User: The target is a bacterial ATP-dependent DNA ligase.

Target sequence: MKFKCENQQEFVIGGYTNPQGERKGFGALLIGFYDQEGLQYAGKVGTGFTDSMLQKIKTDMTEVAQENCPFQHPGSLPSKEVHWLQPKMVCEVAFTEWTKTNKLRHPRFLGLRKDKPAKKVVKEM

Starting antibody Fv, numbered sequentially along its heavy (H:) and light (L:) chains: VH: EVQLQQPGPVLVKPGASVRMSCKASGYTFDLHNMNWVKQSHGKSLEWIGIIFLLGLQPKYNQKFKGKATLTVDTSSSTAYMELNSLTSEDSAVYYCTRREIKVDKPEAYDYWGQGTSVTVSS VL: DVVLTQTPLSLPVNIGDQASISCKSTKSVLQVLGFSLLDWYLQKPGQSPQLLIYLASNRASGVPDRFSGSGSGTDFTLKISRVEAEDLGVYYCFQVGDPNTFGSGTKLEIK

In silico complex, binder last:
């Protein structure tokens, strides 16, 4: 993996998990992309954050919280200790590959994108 | 000391636009969001929207979509709200407010401008 | 959209009275980490609003302990154990949602 070509693209943030141990803000972001059916879950990203970013992102996420899961097929996703969001936040994520079930391998957060409309975030290859 | 400075009263004609400022001091502007609130004379408060400094488009109350536009200028630590196509129903006091609730502490921070009175008169 | 209805709309009191203000929501107020995202504000005459209670029951900095908040789901209450002259004004509940919403307001005034 140290010599791999990384993929990267934007993803929509649809939820987050509680932090564990001494971690601040949140544990992981639940991220996805749009297709013809709606927002599809692509996995969790829990690395690539500074402590200050964890707290700042958490503050913004509280402002767009919602009760309902924004992802298609919510029955297959964990609901315990997950907080759902209006699907408005977009982030850039690096990852090694897509799995056969359209999940990310080894995802790492790169930053937020405020200039990209969430509805234009699709799987790029 | 945190301060949110808003301009004094403004008189405008129907059909015009107005852009009002909210100049922040006493904190790191680019780390905190800004809300806008309307209060018509003798009436309740109405939340207009919030502009985010990190990673989100502004979030608006549906009633104000198309009416209000929220922007920021981080170099001058100033938030702006523009109201277009003014009518007498837009006559109100408009507040900017920095509201921050840290749910996991918990803690709260609450700062308001003095308000800008807008009067729309023919 | 969520509607927050406060009762009463006007609450005349004498100094030293207990006061109680209700805020009812048409939809369950959102919770995060077990806290309801519902706040209380006071607007004193001629002033900007100020936060009194956040997350249903937590007093903001500098708020006297005669103010208390309680409730969950759709029903929330603000109580003042002994009203003082500085408590007069209009009280608003506020919830975070899509959109954020203020309540209808309750004016606390002297009899």
């Amino acid at each position: 993996m140290k010599f791999k070509c990384e993929n990267q693209q934007e993803f929509v943030i649809g939820g987050y998990t509680n932090p564990q141990g001494e971690r601040k803000g949140f544990g992981a972001l639940l991220i996805g992309f749009y297709d013809q059916e709606g927002l599809q879950y692509a996995g969790k990203v829990g690395t690539g954050f500074t402590d200050s970013m964890l707290q700042k992102i958490k503050t913004d996420m509280t402002e767009v919280a919602q009760e309902n899961c924004p992802f298609q097929h919510p029955g297959s996703l964990p609901s315990k200790e997950v907080h759902w969001l209006q699907p408005k936040m977009v982030c850039e994520v690096a990852f090694t590959e897509w799995t056969k079930t359209n999940k990310l391998r080894h995802p790492r957060f790169l930053g937020l994108r405020k200039d990209k409309p969430a509805k234009k975030v699709v799987k790029e290859m | 000391e945190v301060q949110l400075q808003q301009p004094g009263p403004v008189l405008v004609k129907p059909g015009a636009s107005v852009r009002m400022s909210c100049k922040a001091s006493g904190y790191t502007f680019d780390l905190h969001n800004m809300n806008w609130v309307k209060q018509s004379h003798g009436k309740s408060l109405e939340w207009i929207g919030i502009i985010f400094l990190l990673g989100l488009q502004p979030k608006y109350n549906q009633k104000f979509k198309g009416k209000a536009t929220l922007t920021v200028d981080t170099s001058s630590s100033t938030a702006y709200m523009e109201l277009n196509s003014l009518t007498s129903e837009d006559s109100a006091v408009y507040y900017c407010t920095r509201r921050e609730i840290k749910v996991d502490k918990p803690e709260a921070y609450d700062y308001w401008g003095q308000g800008t009175s807008v009067t729309v008169s023919s | 959209d969520v509607v927050l209805t406060q009762t009463p709309l006007s609450l005349p009191v004498n100094i030293g009275d207990q006061a109680s203000i209700s805020c009812k929501s048409t939809k369950s107020v959102l919770q995060v980490l077990g806290f309801s995202l519902l706040d209380w504000y006071l607007q004193k005459p001629g002033q900007s609003p100020q936060l009194l209670i956040y997350l249903a029951s937590n007093r903001a900095s500098g708020v006297p302990d005669r103010f208390s908040g309680s409730g969950s789901g759709t029903d929330f209450t603000l109580k003042i154990s002994r009203v003082e002259a500085e408590d007069l004004g209009v009280y608003y509940c506020f919830q975070v949602g899509d959109p954020n919403t203020f309540g209808s307001g309750t004016k606390l005034e002297i009899k």

All structures and effects here are computed rather than measured. What does L:L33F do?

Expert: L:L33F is predicted to boost binding. In CDR-L1, the leucine only grazes target Asn18, Lys58 and His83, whereas phenylalanine packs against these and Pro19. The ring probably reaches a surface that leucine engages poorly. This variant becomes the working design.

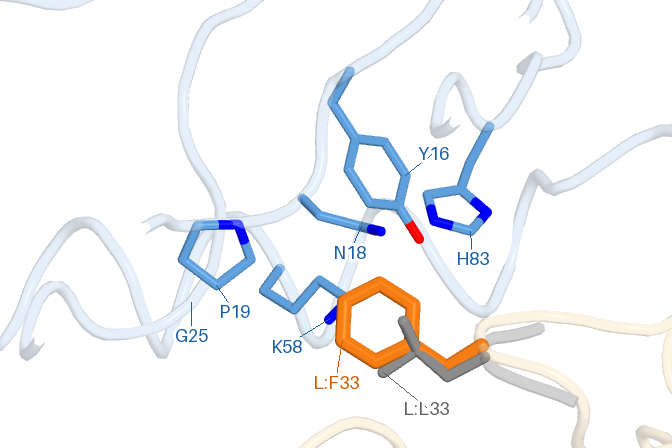
L:L33F near target Asn18, Pro19, Lys58 and His83, with the old side chain gray, the new one orange and target residues blue. Here and below, any dashes link polar atoms that lie close in one sampled model; the text follows the consensus of the predictions, so the two can differ.

User: What about H:D30T with H:F52L?

Expert: With H:D30T and H:F52L, predicted affinity increases, and both are kept. In CDR-H1, H:Thr30 brushes target Lys114, where aspartate had no steady partner. In CDR-H2, H:Phe52 lay against target Asp60 and Glu63, while H:Leu52 meets Lys88.

Other contacts shift too. H:Ile101 gains a backbone hydrogen bond to target Thr59, L:Lys27 forms a salt bridge with Glu67, and L:Phe33 trades Asn18 for Tyr16. H:Gln57 loses its hydrogen bond to target Lys114, and H:Glu100 its packing on Thr59. The benefit may come from this resettling, and neither swap can take sole credit.

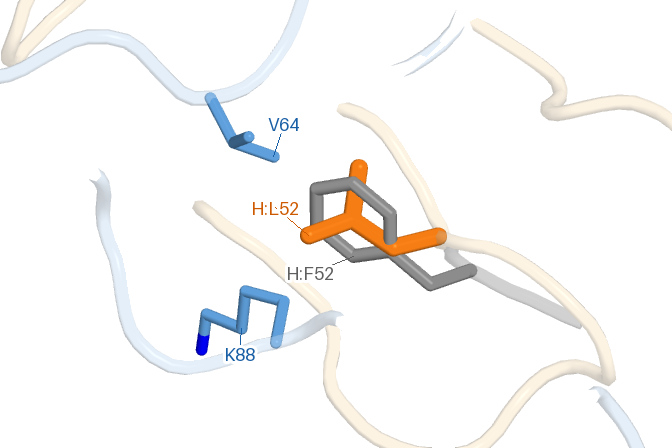
H:F52L near target Val64 and Lys88, with the old binder laid onto the new pose.

User: And L:V96T?

Expert: L:V96T is predicted to diminish binding greatly, so valine stays. This CDR-L3 residue rests against target Glu63, and the variant has no reliable pose. Threonine is similar in size, which suggests that its hydroxyl is poorly tolerated at this packed site.

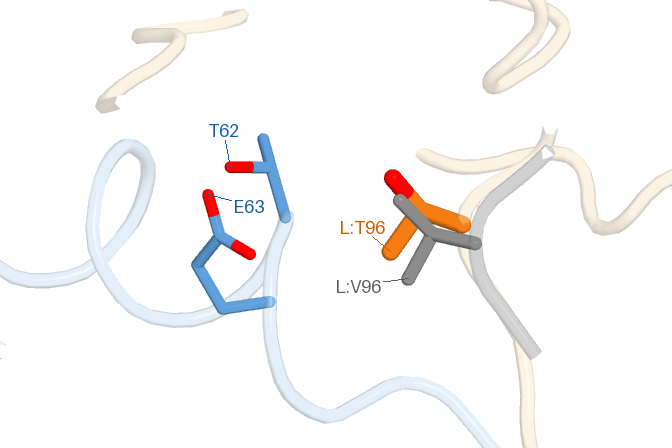
L:V96T laid onto the earlier pose, beside target Thr62 and Glu63.

User: How does H:L56K fare?

Expert: Predicted binding is far weaker with H:L56K, and it is dropped. The CDR-H2 leucine only skims target Pro117, and the variant cannot be placed confidently. So light a contact does not explain the loss, though repulsion from nearby target Lys116 might contribute.

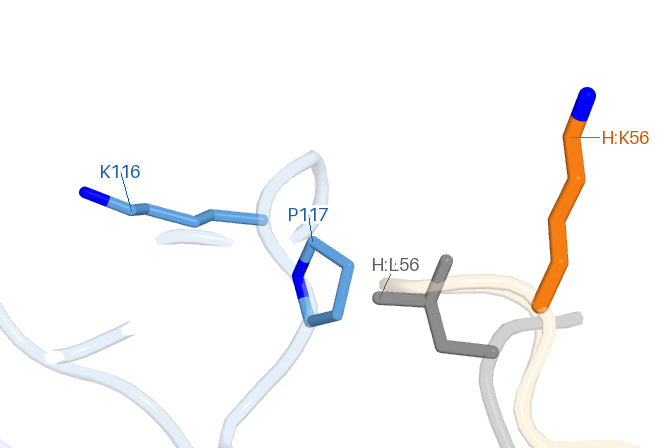
H:L56K laid onto the earlier pose, near target Lys116 and Pro117.

User: What happens with H:V103I?

Expert: H:V103I is predicted to be neutral. In CDR-H3, valine lightly touches target Gln55, Lys58, Thr59 and Thr62, while isoleucine settles against Thr62. The extra carbon apparently adds little on this helix, and the working design keeps valine.

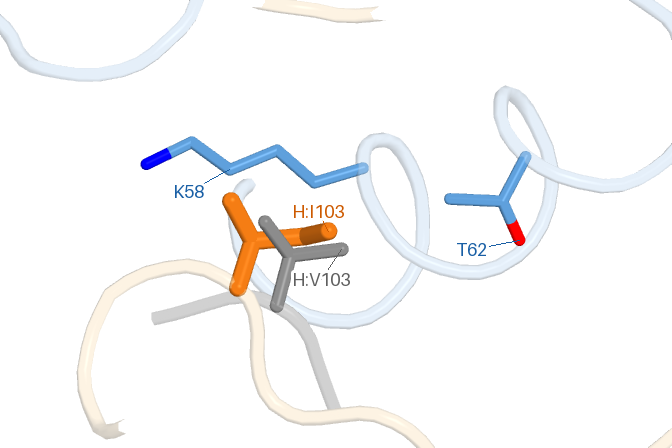
H:V103I beside target Lys58 and Thr62.

User: And L:L37K?

Expert: L:L37K is predicted to be strongly deleterious, so leucine remains. Both side chains pack from CDR-L1 onto target Thr62, but the variant loses the salt bridge between L:Lys27 and target Glu67. That loss, plus the cost of partly burying a charge, may be responsible.

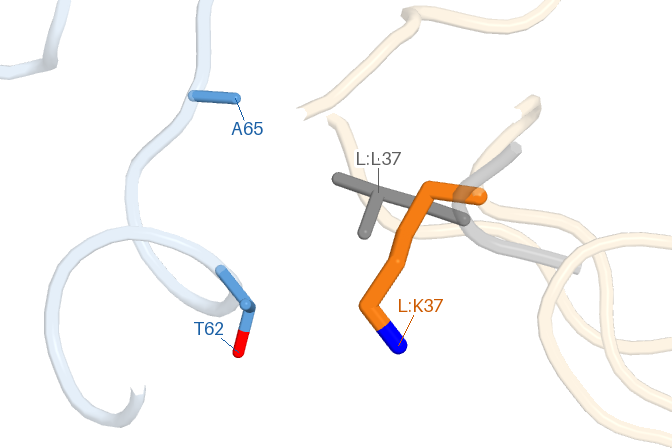
L:L37K beside target Thr62 and Ala65.

User: What about pairing H:N33P and H:L54N?

Expert: Predicted affinity decreases sharply with H:N33P and H:L54N, and neither is kept. Beforehand, H:Asn33 in CDR-H1 grazes target Glu63 and H:Leu54 in CDR-H2 leans on Lys114. Afterward, no dependable pose emerges. Proline may distort the backbone and asparagine may sacrifice nonpolar packing, but their effects cannot be separated.

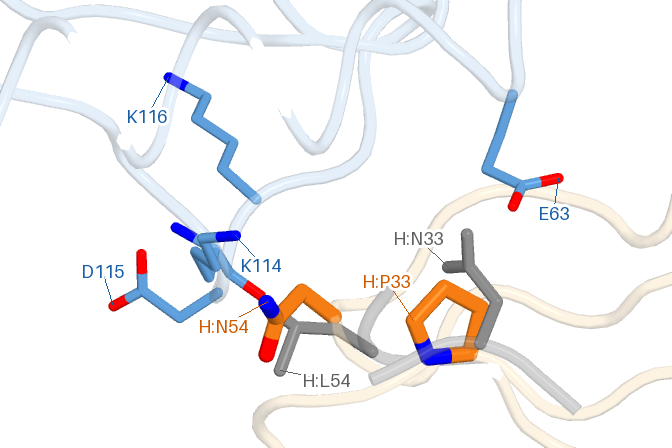
H:L54N and H:N33P laid onto the earlier pose, with target Glu63 and Lys114.

User: What do H:Q57S and H:P58L do together?

Expert: H:Q57S with H:P58L is predicted to be beneficial, and both CDR-H2 swaps join the working design. Glutamine only brushed target Lys88 and Lys119, whereas serine packs against Lys88 and hydrogen-bonds to its backbone. H:Leu58, like the proline, hardly touches Lys88, while H:Leu56 gains packing on target Lys114. A shorter side chain or the removal of proline may let the loop sit closer.

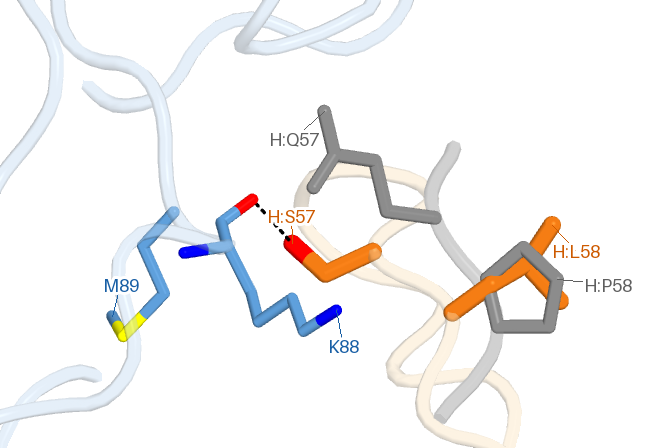
H:Q57S and H:P58L near target Lys88 and Met89, with the old binder laid onto the new pose.

User: And H:I50Y with H:D104W?

Expert: H:I50Y with H:D104W is predicted to diminish binding severely, and both are discarded. In the working design, H:Ile50 of CDR-H2 presses on target Glu63, and H:Asp104 of CDR-H3 packs and forms a salt bridge with Lys58. The variant's placement is uncertain. Tryptophan cannot keep that charge pair, and either bulky ring could crowd the interface.

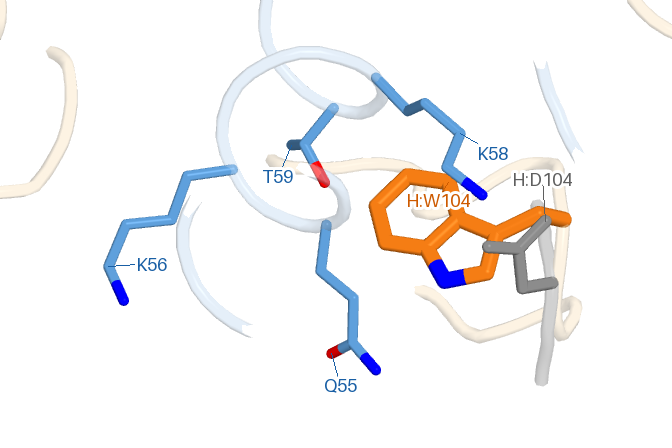
H:D104W laid onto the earlier pose, near target Gln55, Lys58 and Thr59.

User: What about H:I50F alone?

Expert: Predicted binding is about unchanged with H:I50F, so isoleucine stays. Phenylalanine only skims target Glu63 and Val64. Meanwhile, H:Leu52 moves from target Glu63 to Lys88, H:Leu56 moves from Lys114 to Pro117, and H:Gly55 gains a backbone hydrogen bond with Ala118. The loop seems to accommodate a ring by exchanging contacts of similar worth.

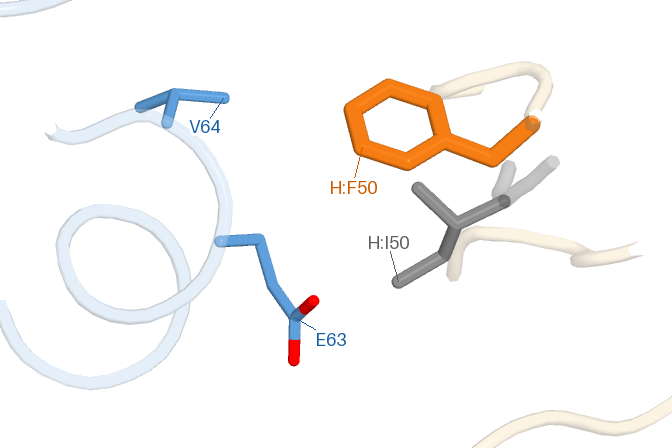
H:I50F beside target Glu63 and Val64.

User: How does L:F33Q compare?

Expert: Predicted binding is far stronger with L:F33Q, which enters the working design. By now phenylalanine lies against target Tyr16, Gly25, Phe26, Lys58 and Met61. Glutamine replaces this packing with a hydrogen bond to Lys58.

Elsewhere, H:Lys59 gains packing on target Val64, and L:Gly97 a backbone hydrogen bond to Gln86. H:Ser57 leaves target Lys88 for Met89, and H:Asp104 loses its packing on Lys58 but keeps the salt bridge. The site seems to reward firmer contact than leucine offers, with a polar partner for Lys58 suiting the whole interface better than a ring.

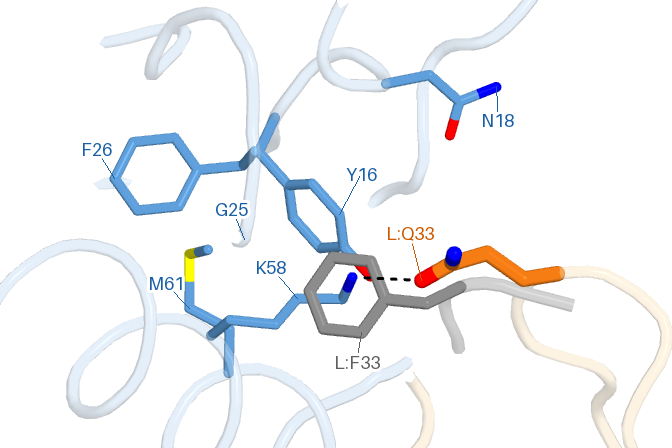
L:F33Q among target Tyr16, Gly25, Phe26, Lys58 and Met61.

User: What about H:L52R with L:V96T?

Expert: H:L52R with L:V96T is predicted to be highly deleterious and is not adopted. H:Leu52 had covered target Asp60 and Glu63, with L:Val96 also on Glu63, and the variant yields no trustworthy pose. Arginine might seem suited to these acids, but it cannot be judged here, since L:V96T alone already causes a large predicted loss.

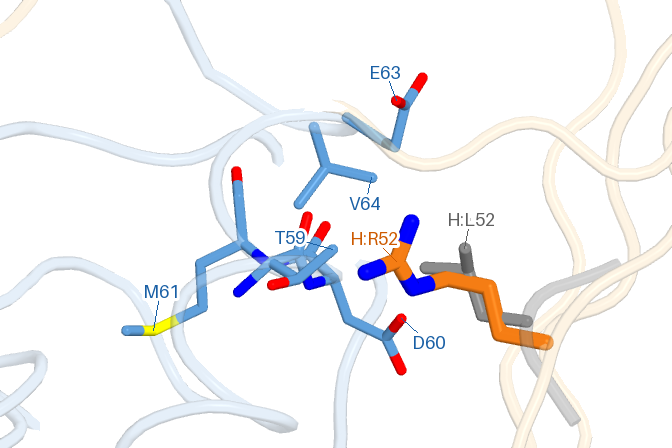
H:L52R laid onto the earlier pose, near target Asp60 and Glu63.

User: And H:D104T with L:L30V?

Expert: Predicted affinity decreases with H:D104T and L:L30V, so the working design stands. Threonine gives up the salt bridge to target Lys58, merely grazing it and Gln55. In CDR-L1, valine still meets target Ala65 and Gln66 but lacks leucine's reach to Glu67. Either loss could matter.

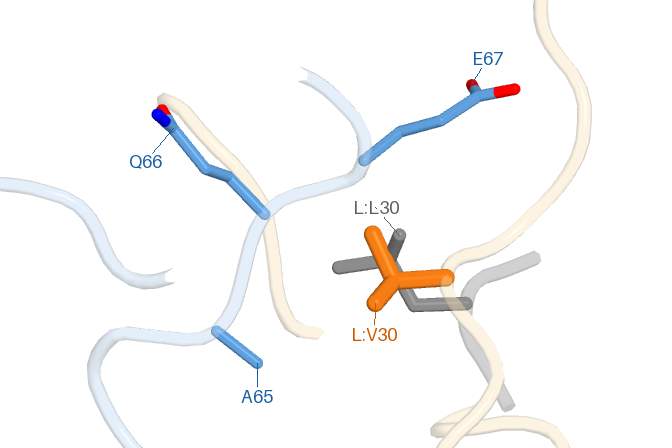
L:L30V beside target Ala65, Gln66 and Glu67.

User: What does H:R99H do?

Expert: H:R99H is predicted to diminish binding drastically, and arginine is retained. This CDR-H3 residue forms a salt bridge with target Glu63, and the variant has no convincing pose. Histidine, shorter and mostly uncharged, probably cannot maintain the pairing.

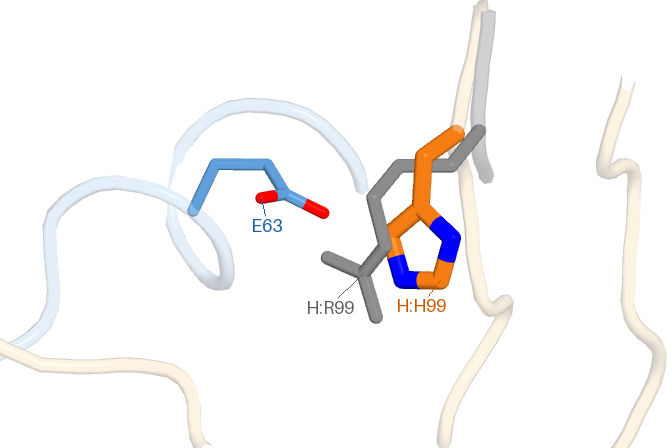
H:R99H laid onto the earlier pose, beside target Glu63.

User: Which design is best overall, and what does this target want?

Expert: The best carries H:D30T, H:F52L, H:Q57S, H:P58L and L:L33Q. Its predicted binding is far stronger than the starting design's, and its interface is confidently modelled.

Its sequence: VH: EVQLQQPGPVLVKPGASVRMSCKASGYTFTLHNMNWVKQSHGKSLEWIGIILLLGLSLKYNQKFKGKATLTVDTSSSTAYMELNSLTSEDSAVYYCTRREIKVDKPEAYDYWGQGTSVTVSS VL: DVVLTQTPLSLPVNIGDQASISCKSTKSVLQVQGFSLLDWYLQKPGQSPQLLIYLASNRASGVPDRFSGSGSGTDFTLKISRVEAEDLGVYYCFQVGDPNTFGSGTKLEIK

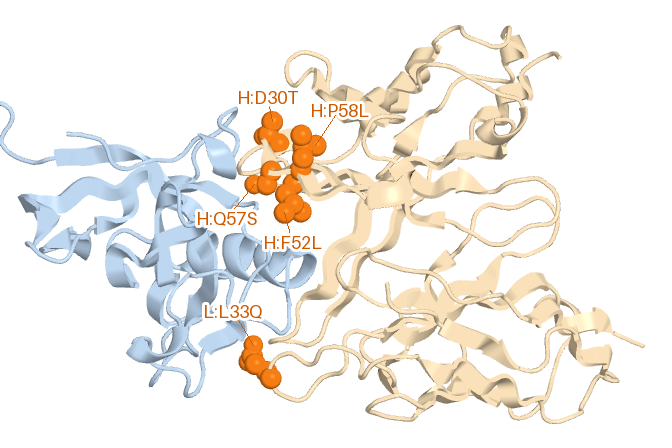
The final complex, with the target pale blue, the binder pale orange and side chains that differ from the start as orange spheres.

The predictions favor charged and polar partners along the target helix: H:Arg99 for Glu63, and L:Gln33 and probably H:Asp104 for Lys58. Around these they favor nonpolar packing, with L:Val96, H:Ile50 and H:Leu52 on target Glu63, L:Leu37 on Thr62, and L:Leu30 along Ala65 to Glu67. In CDR-H2, they support retaining H:Leu56 and probably H:Leu54, with H:Ser57 and H:Leu58 as a pair.

They disfavor lysine in place of L:Leu37 or H:Leu56, threonine in place of L:Val96, and swaps that remove the salt bridges to target Glu63 or Lys58. Modest extra bulk at H:Ile50 or H:Val103 brings no predicted gain.